# Antibody Fv variants against small ribosomal subunit protein uS9

An asparagine on a helix of small ribosomal subunit protein uS9 lay at the centre of the site studied here, with nonpolar side chains beside it and several basic residues farther out. Single mutations in an antibody Fv were assessed against this site. All structures were modelled, and whether a mutation strengthened, weakened or preserved binding was judged by computation rather than measured.

Target sequence: MANTQYAGTGRRKVSVARVRLTPGSGKITINNRSFEEYIPAANLRAVVIQPFAVTSTDGTYDVNVNVVGGGFAGQAGATRHGIARALLQVDPDFRPALKSAGLLTRDSRMVERKKPGLKKARRASQFSKR

Starting Fv: VH: QITLKESGPTLVKPTQTLTLTCTFSGFSLDKSGVQLSWIRQPPGKALEWLASILLDDLLFNNPSLKSRLTVTKDTSKNQVVLTMTNMDPVDTATYYCARNGALEPYIRAFDIWGQGTLVTVSS VL: DIQMTQSPSSLSTSVGDRVTITCRASQDIKNVLAWYQQKPGKAPKLLIYAASKLQSGVASRFSGSGSGTDFTFTISSLQPEDVATYFCQQEYMLPLTFGQGTKLEIK

Predicted starting complex, target first:
């Protein structure tokens, strides 16, 4: 049976994340540990899953991540970037949403600096677990 | 070294919009993986989390207040601004700015708090 | 939303006594729980994070334990300066939620 798998590599600072998506229920595994075990705090997990929120694909894919290098900011950013790139393999039509949210660059600050300064908060995403 | 300070009006009338500014120093929201949050405490009651702002301006709001809250940041001034619309006497509280810092990899708690500012909502 | 319920709501005891305060979460929060001390008119101060880890600069008489839904905060030998309100807070799920607090007094 063919195993449908979508891959993306993300980078931020010295961190590198290899991401693989398979159709599933939204289970996330990072470095052979569960998502909640690897990142216990909810606000921090929300950083990683932002690409699923902007593409409305929450709960559609299981995610397997191998990430190396750096601290939390680098690893979370690299993983987010890798998920965004893997989602482009799922459906190229996700590109406008991912790009407008700044999720396709290694350093999302570059997207923000090219715009006039933001006067209002960006849209909030609500992270929810069972 | 690391400091947070809330500033803004101490008296607001019902239906008015509250704007509070948190001025911080000694860390950067862009580079450290920390987050800055607004938390309030009505007199004699429990603390209530209002909102947090994280990497790349990612904002999380308490859903019970989502339509009323806006949080923005100005990294050039080291400021985070809370705007809360349609104030009501039940919103009378001490408003805190707090940092949720990286105490260990992927473990957080509110390790630095501002002194707080009391906002009274009355006619 | 995860409700955090503390017990007791207030406690009066003597200097040198062992103090125990409990916090119950309405659902499993693993170990993602912090304890804070708040004196009147002051901002909260972090004491314990990750259920059992002592924040830097906090006296060793403070400790925490538990996981899942049931958590305990302990002062091994009460000191006069420990008069305050103590509360727990979970960061496992949004919205972040706090316990109602336990007011600690000395007889």
């Amino acid at each position: 049976m063919a195993n449908t798998q979508y891959a993306g590599t993300g980078r931020r600072k010295v961190s590198v994340a290899r991401v693989r998506l398979t159709p599933g229920s939204g289970k996330i595994t990072i470095n052979n540990r569960s998502f909640e075990e690897y990142i216990p705090a909810a606000n921090l997990r929300a950083v990683v899953i932002q690409p699923f929120a902007v593409t409305s694909t929450d709960g559609t894919y299981d995610v397997n991540v191998n990430v190396v290098g750096g601290g939390f900011a680098g690893q979370a950013g690299a993983t987010r970037h890798g998920i965004a790139r893997a989602l482009l393999q799922v459906d190229p039509d996700f590109r406008p949403a991912l790009k407008s949210a700044g999720l396709l660059t290694r350093d999302s600050r570059m997207v923000e600096r090219k715009k006039p300064g933001l006067k209002k908060a960006r849209r909030a995403s609500q992270f929810s677990k069972r | 070294q690391i400091t947070l300070k809330e500033s803004g009006p101490t008296l607001v009338k019902p239906t008015q919009t509250l704007t509070l500014t948190c001025t911080f120093s000694g860390f950067s929201l862009d580079k450290s993986g920390v987050q800055l949050s607004w938390i309030r405490q009505p007199p004699g009651k429990a603390l209530e989390w209002l909102a947090s702002i994280l990497l790349d301006d990612l904002l999380f709001n308490n859903p019970s207040l989502k339509s009323r809250l806006t949080v923005t940041k100005d990294t050039s001034k080291n400021q985070v601004v809370l705007t809360m619309t349609n104030m009501d006497p039940v919103d009378t509280a001490t408003y805190y700015c707090a940092r949720n810092g990286a105490l260990e990899p992927y473990i957080r708690a509110f390790d630095i708090w501002g002194q707080g500012t009391l906002v009274t909502v009355s006619s | 939303d995860i409700q955090m319920t503390q017990s007791p709501s207030s406690l009066s005891t003597s200097v040198g006594d062992r103090v125990t305060i409990t916090c119950r979460a309405s659902q499993d929060i693993k170990n993602v729980l912090a304890w804070y001390q708040q004196k009147p008119g002051k901002a909260p101060k972090l004491l314990i994070y990750a259920a059992s880890k002592l924040q830097s600069g906090v006296a060793s008489r403070f400790s925490g334990s538990g996981s899942g839904t049931d958590f305990t905060f302990t002062i091994s030998s009460l000191q006069p300066e420990d008069v305050a309100t103590y509360f727990c807070q979970q960061e496992y799920m949004l919205p972040l939620t706090f316990g109602q607090g336990t007011k600690l007094e000395i007889k």

Binder residues are marked HC (heavy chain) or LC (light chain), and unprefixed residues belong to the target. Numbering is sequential along each chain. Each design was made from, and compared with, the parent sequence, meaning the best one up to that point.

In the starting model, HC Q35, HC S52, HC L54 and HC F60 surrounded target N43. HC Y106 lay against Y38, I39, P40 and F72, while the light chain met E36, P40, A42 and R45.

## LC E91N

When LC E91N was applied, predicted binding went down. In the parent sequence, this CDR-L3 glutamate formed a backbone-to-backbone hydrogen bond with target A42, whereas the variant could not be placed reliably. Asparagine offers the same backbone groups, so that bond alone did not explain the decline.

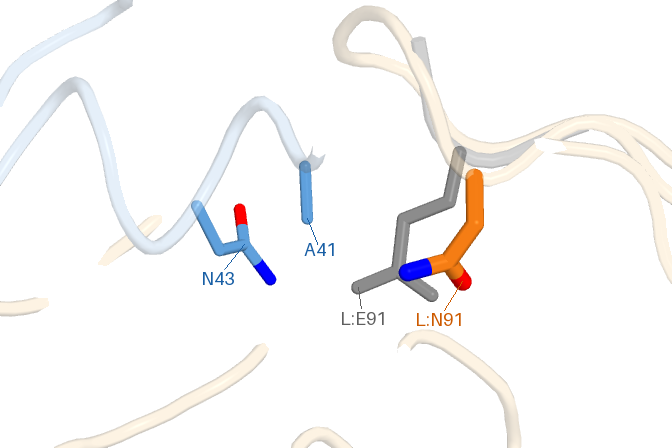
LC E91N laid onto the parent pose, with the old side chain gray, the new one orange and target A41 and N43 blue. These views use one predicted model apiece and draw its polar contacts as dashes; a bond that most other predictions lack is treated as absent in the text.

## HC F60L

The HC F60L variant was predicted to bind more strongly than the parent sequence. Like phenylalanine, leucine at this CDR-H2 position rested against target N43 and A46, but the pose shifted and HC L55 gained contact with V47. The smaller, more flexible side chain may have let the loop settle better on the helix. The mutation was carried forward.

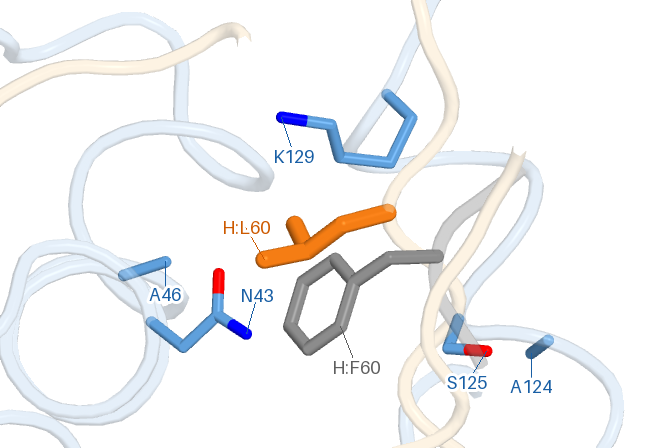
HC F60L with target N43, A46, A124, S125 and K129.

## LC Y92D

The modelled complex bearing LC Y92D was far looser than that of the parent sequence. The CDR-L3 tyrosine had lain against target E36 and made a backbone hydrogen bond to R45. No dependable pose emerged with aspartate, which probably removed useful ring surface while bringing a negative charge close to E36.

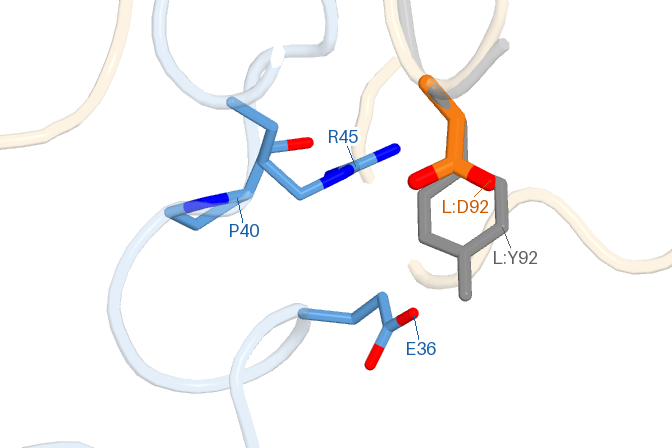
LC Y92D laid onto the parent pose, with target E36, P40 and R45.

## HC S52T

With HC S52T in place, computed binding fell. The CDR-H2 serine had hydrogen-bonded to target N43, and threonine kept that bond while also pressing against the asparagine. Its extra methyl group may have crowded a residue that was already closely surrounded, so the added contact need not have meant a better fit.

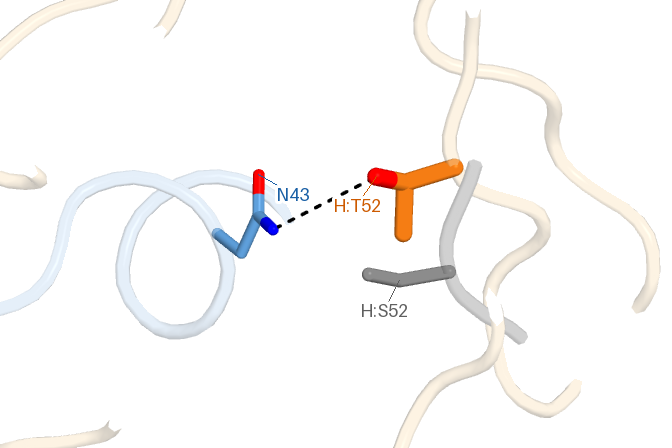
HC S52T beside target N43.

## LC L96I

For the LC L96I variant, predicted binding was on par with the parent sequence. Both leucine and isoleucine at this CDR-L3 position only grazed target N43. Moving the branch point of so lightly engaged a side chain presumably mattered little, and leucine was retained.

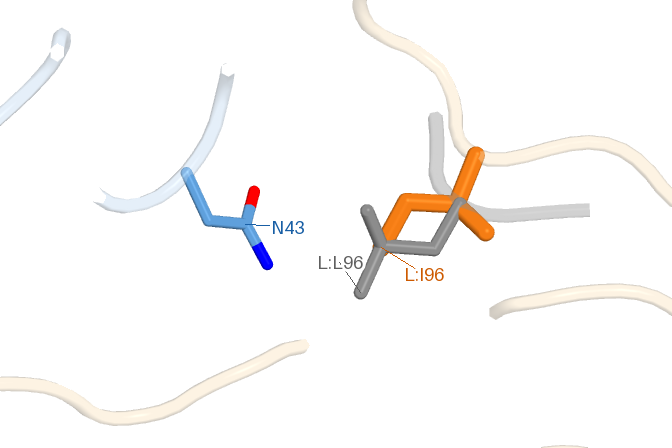
LC L96I near target N43.

## HC R108L

The complex with HC R108L was predicted to be tighter than that of the parent sequence. Arginine at this CDR-H3 position had contacted target L44 in the parent model, and leucine reached both A41 and L44. The pose also moved, bringing HC Y106 against L44 and HC D30 against R109. A nonpolar side chain plausibly suited the alanine and leucine patch better than a charged group, which is costly to shield from water. This design became the parent sequence.

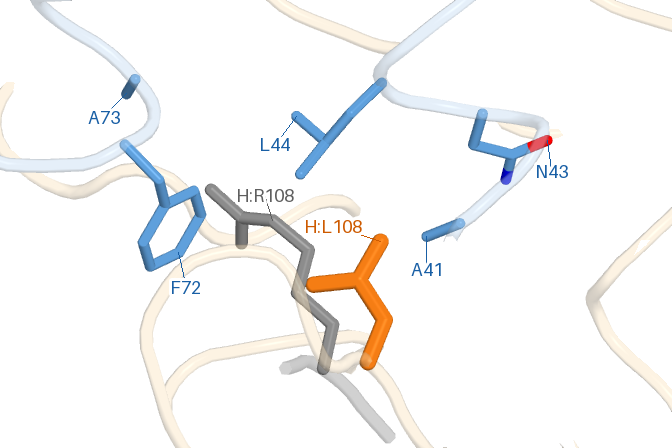
HC R108L among target A41, N43, L44, F72 and A73.

## HC L55W

When HC L55W was introduced, predicted binding stayed flat. The CDR-H2 leucine had touched target R12 and V47, whereas tryptophan touched L44 and V47. Elsewhere, HC D30 left R109, and N43 lost both its hydrogen bond with HC S52 and its packing with HC L54. The larger ring may have made up for these losses without yielding a net gain, and it was not kept.

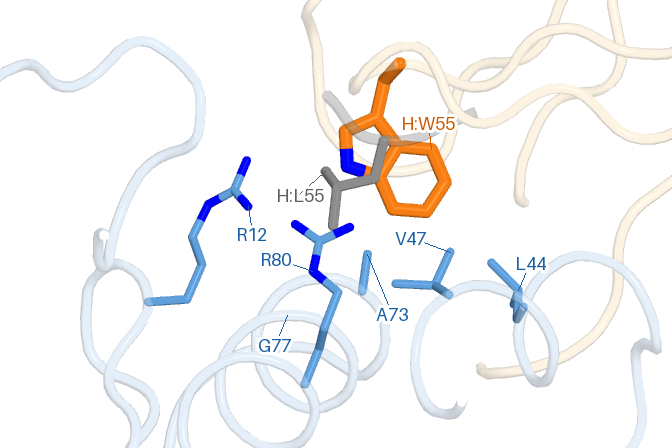
HC L55W with target R12, L44, V47, A73, G77 and R80.

## HC G33A

Computed binding of the HC G33A variant roughly matched that of the parent sequence. The CDR-H1 glycine had brushed target F72 and A73, while alanine made no persistent contact. The HC D30 contact with R109 and the HC S52 bond to N43 disappeared, but so did a close approach of like charges between HC D56 and target D107. These effects may have cancelled, and glycine was retained.

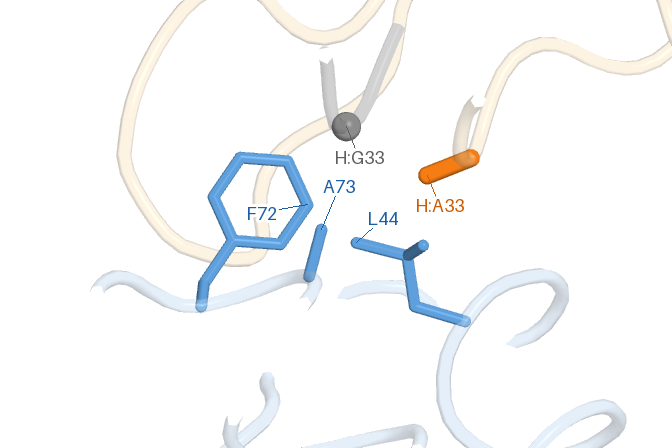
HC G33A near target L44, F72 and A73.

## LC V32L

The complex carrying LC V32L was predicted to be much looser. Valine in CDR-L1 had sat against target P40, but leucine scarcely reached it in a shifted pose. HC Y106 gained P40 and HC L108 gained A42 and N43, while HC D30 lost R109, HC Q35 stopped packing against N43 and HC S52 lost its bond to that residue. The longer side chain probably did not fit beside the proline and displaced the Fv.

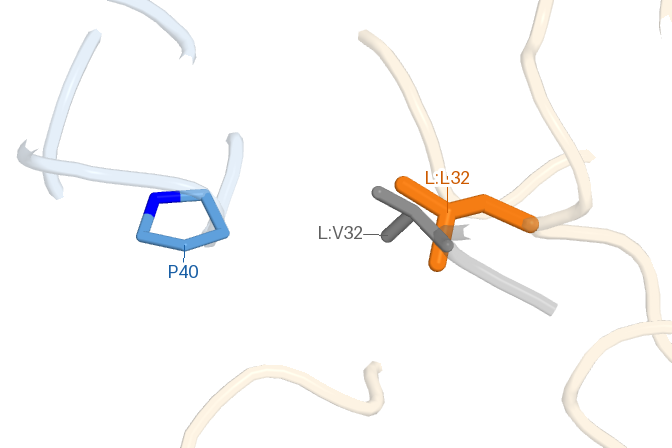
LC V32L beside target P40.

## HC S52I

Applying HC S52I lowered predicted binding sharply. Isoleucine lacks the hydroxyl with which serine bonded to target N43, and the variant had no trustworthy pose. Because threonine had also fared worse despite keeping the bond, limited room for a branched side chain seemed the likeliest shared cause, perhaps compounded here by the loss of polarity.

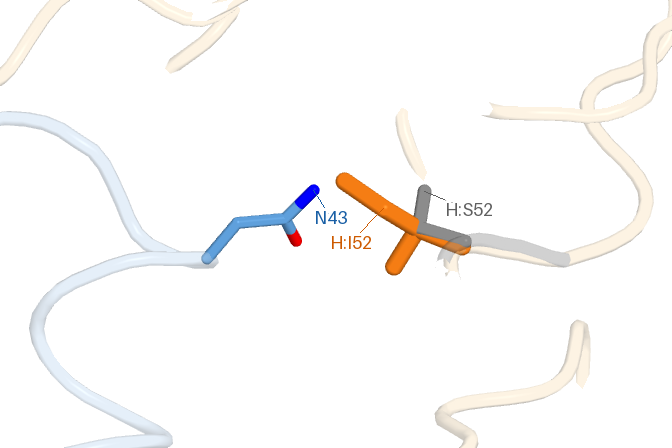
HC S52I laid onto the parent pose, with target N43.

## HC S32D

The HC S32D variant showed stronger predicted binding than the parent sequence. The CDR-H1 serine had made only glancing contact with target A73, and aspartate had no stable partner on the target, so the contacts did not explain the gain. Longer-range attraction to the basic target was one possibility. The mutation was carried forward.

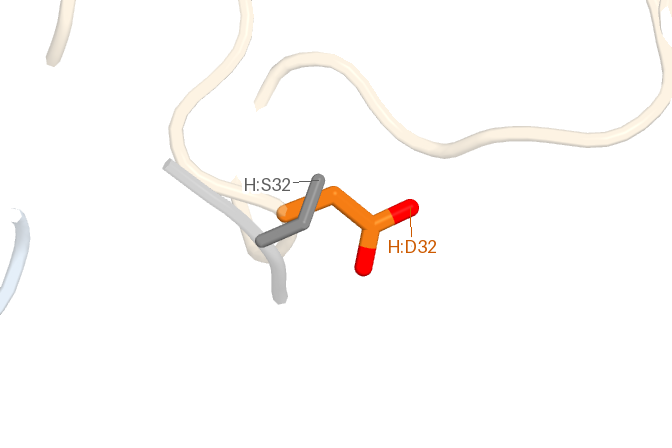
HC S32D, with no target residue close enough to be drawn.

## HC L54Q

With HC L54Q, the modelled complex was far looser than that of the parent sequence. The CDR-H2 leucine had packed against target N43 and V47, whereas glutamine only skimmed V47. Neighbouring HC L55 lost R12 and V47, and HC D56 lost its salt bridge to R12. The leucine appeared to be a hydrophobic anchor for the loop, a role that a polar amide filled poorly.

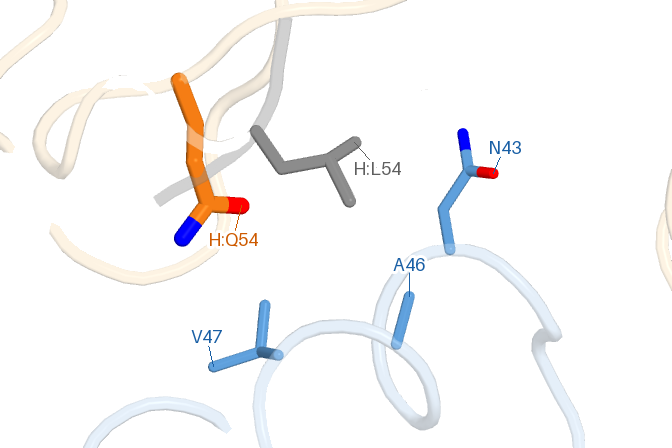
HC L54Q with target N43, A46 and V47.

## HC L60Y

When HC L60Y was applied, computed binding dropped. Leucine had contacted target N43 and A46, but tyrosine kept only A46. Together with the earlier comparison against phenylalanine, this suggested that a compact aliphatic side chain fitted this face of the helix better than an aromatic ring.

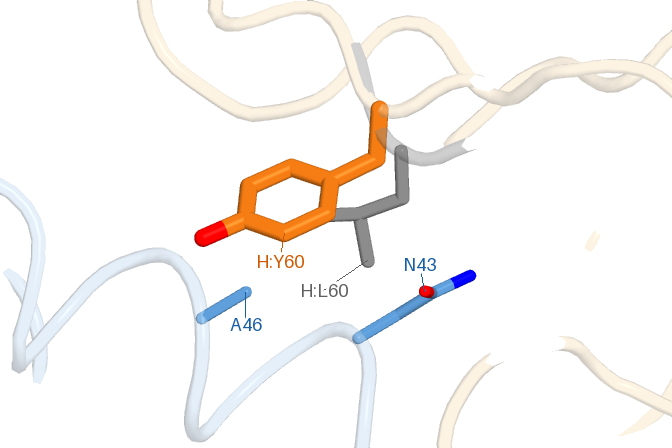
HC L60Y beside target N43 and A46.

## HC A102I

The HC A102I variant was predicted to bind about as well as the parent sequence. Alanine in CDR-H3 had rested on target F72, whereas isoleucine made no lasting contact and the pose shifted. The alanine contact therefore seemed dispensable, but the mutation brought no benefit and was not kept.

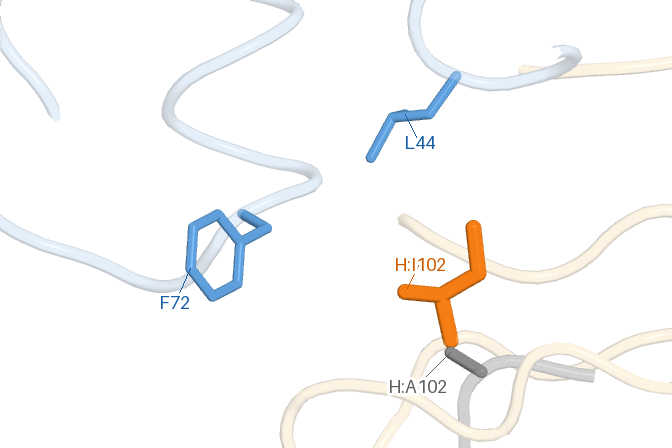
HC A102I near target L44 and F72.

## HC L58E

The complex bearing HC L58E was expected to be much looser. The CDR-H2 leucine had spanned target V47 and Q50, and glutamate retained only Q50. HC Y106 also lost L44, and LC V32 lost P40. A carboxylate was probably a poor partner for the nonpolar V47, with effects that spread across the interface.

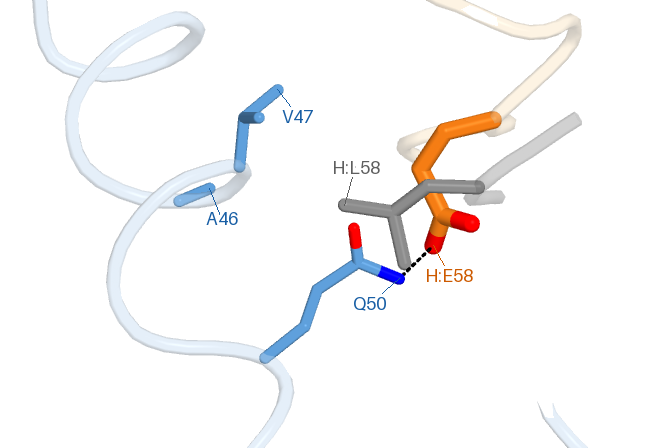
HC L58E with target A46, V47 and Q50.

## HC Y106R

Introducing HC Y106R left predicted binding about level. The CDR-H3 tyrosine had packed against target Y38, I39, L44 and F72 and hydrogen-bonded to the F72 backbone. Arginine lay along Y38, P40 and F72 and bonded to the Y38 backbone, although it approached the like-charged R33. HC D56 gained a hydrogen bond to target S108, and HC A102 lost F72. Arginine's long chain and flat, hydrogen-donating tip apparently stood in for the phenol, but tyrosine was retained.

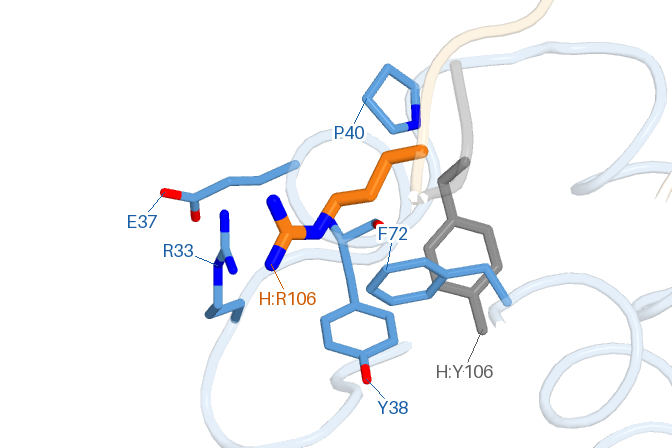
HC Y106R, with the parent binder laid onto the new pose beside target R33, E37, Y38, P40 and F72.

## LC M93F

For the LC M93F variant, computed binding was comparable to that of the parent sequence. Methionine and phenylalanine each made marginal contact with target A42 from CDR-L3, although neighbouring LC Y92 gained contact with P40. The position seemed too peripheral for the ring to matter, and the mutation was not adopted.

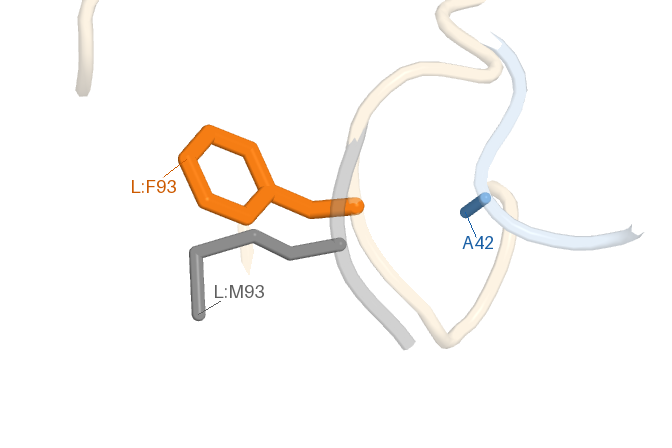
LC M93F near target A42.

## HC S32D/F60L/R108L

The best design overall carried HC S32D/F60L/R108L with an unchanged light chain. It was predicted to bind far better than the starting Fv, and its interface was modelled with moderate confidence.

Final Fv: VH: QITLKESGPTLVKPTQTLTLTCTFSGFSLDKDGVQLSWIRQPPGKALEWLASILLDDLLLNNPSLKSRLTVTKDTSKNQVVLTMTNMDPVDTATYYCARNGALEPYILAFDIWGQGTLVTVSS VL: DIQMTQSPSSLSTSVGDRVTITCRASQDIKNVLAWYQQKPGKAPKLLIYAASKLQSGVASRFSGSGSGTDFTFTISSLQPEDVATYFCQQEYMLPLTFGQGTKLEIK

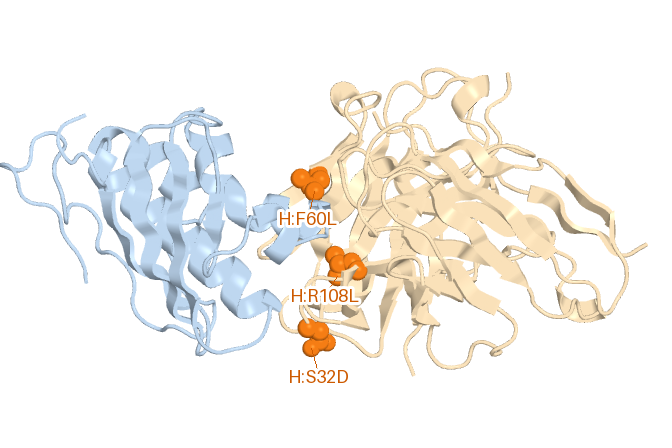
The whole complex, with the target pale blue, the binder pale orange and the HC S32D/F60L/R108L side chains as orange spheres.

## What the predictions favored

The predictions favored a close-fitting polar centre bordered by aliphatic side chains. HC Q35 and a small serine at HC 52 hydrogen-bonded to target N43. Leucines at HC 54, HC 58 and HC 60 covered N43, A46, V47 and Q50, while leucine at HC 108 suited the A41 and L44 patch better than arginine. At the basic edge, HC D56 formed salt bridges with R12 and R80, and aspartate was preferred at HC 32 despite having no steady contact.

On the light chain, the models favored valine at LC 32 against P40, tyrosine at LC 92 against E36 and glutamate at LC 91 beside A42. There was more latitude at HC 106, where either tyrosine or arginine supplied packing and a hydrogen bond to the target backbone. HC 33, HC 55, HC 102, LC 93 and LC 96 each tolerated the one nonpolar replacement tried.

The changes to avoid, according to the predictions, were polar or acidic replacements for the leucines at HC 54 and HC 58, an acid at LC 92, aromatic rings at HC 60, and extra bulk at HC 52 or LC 32.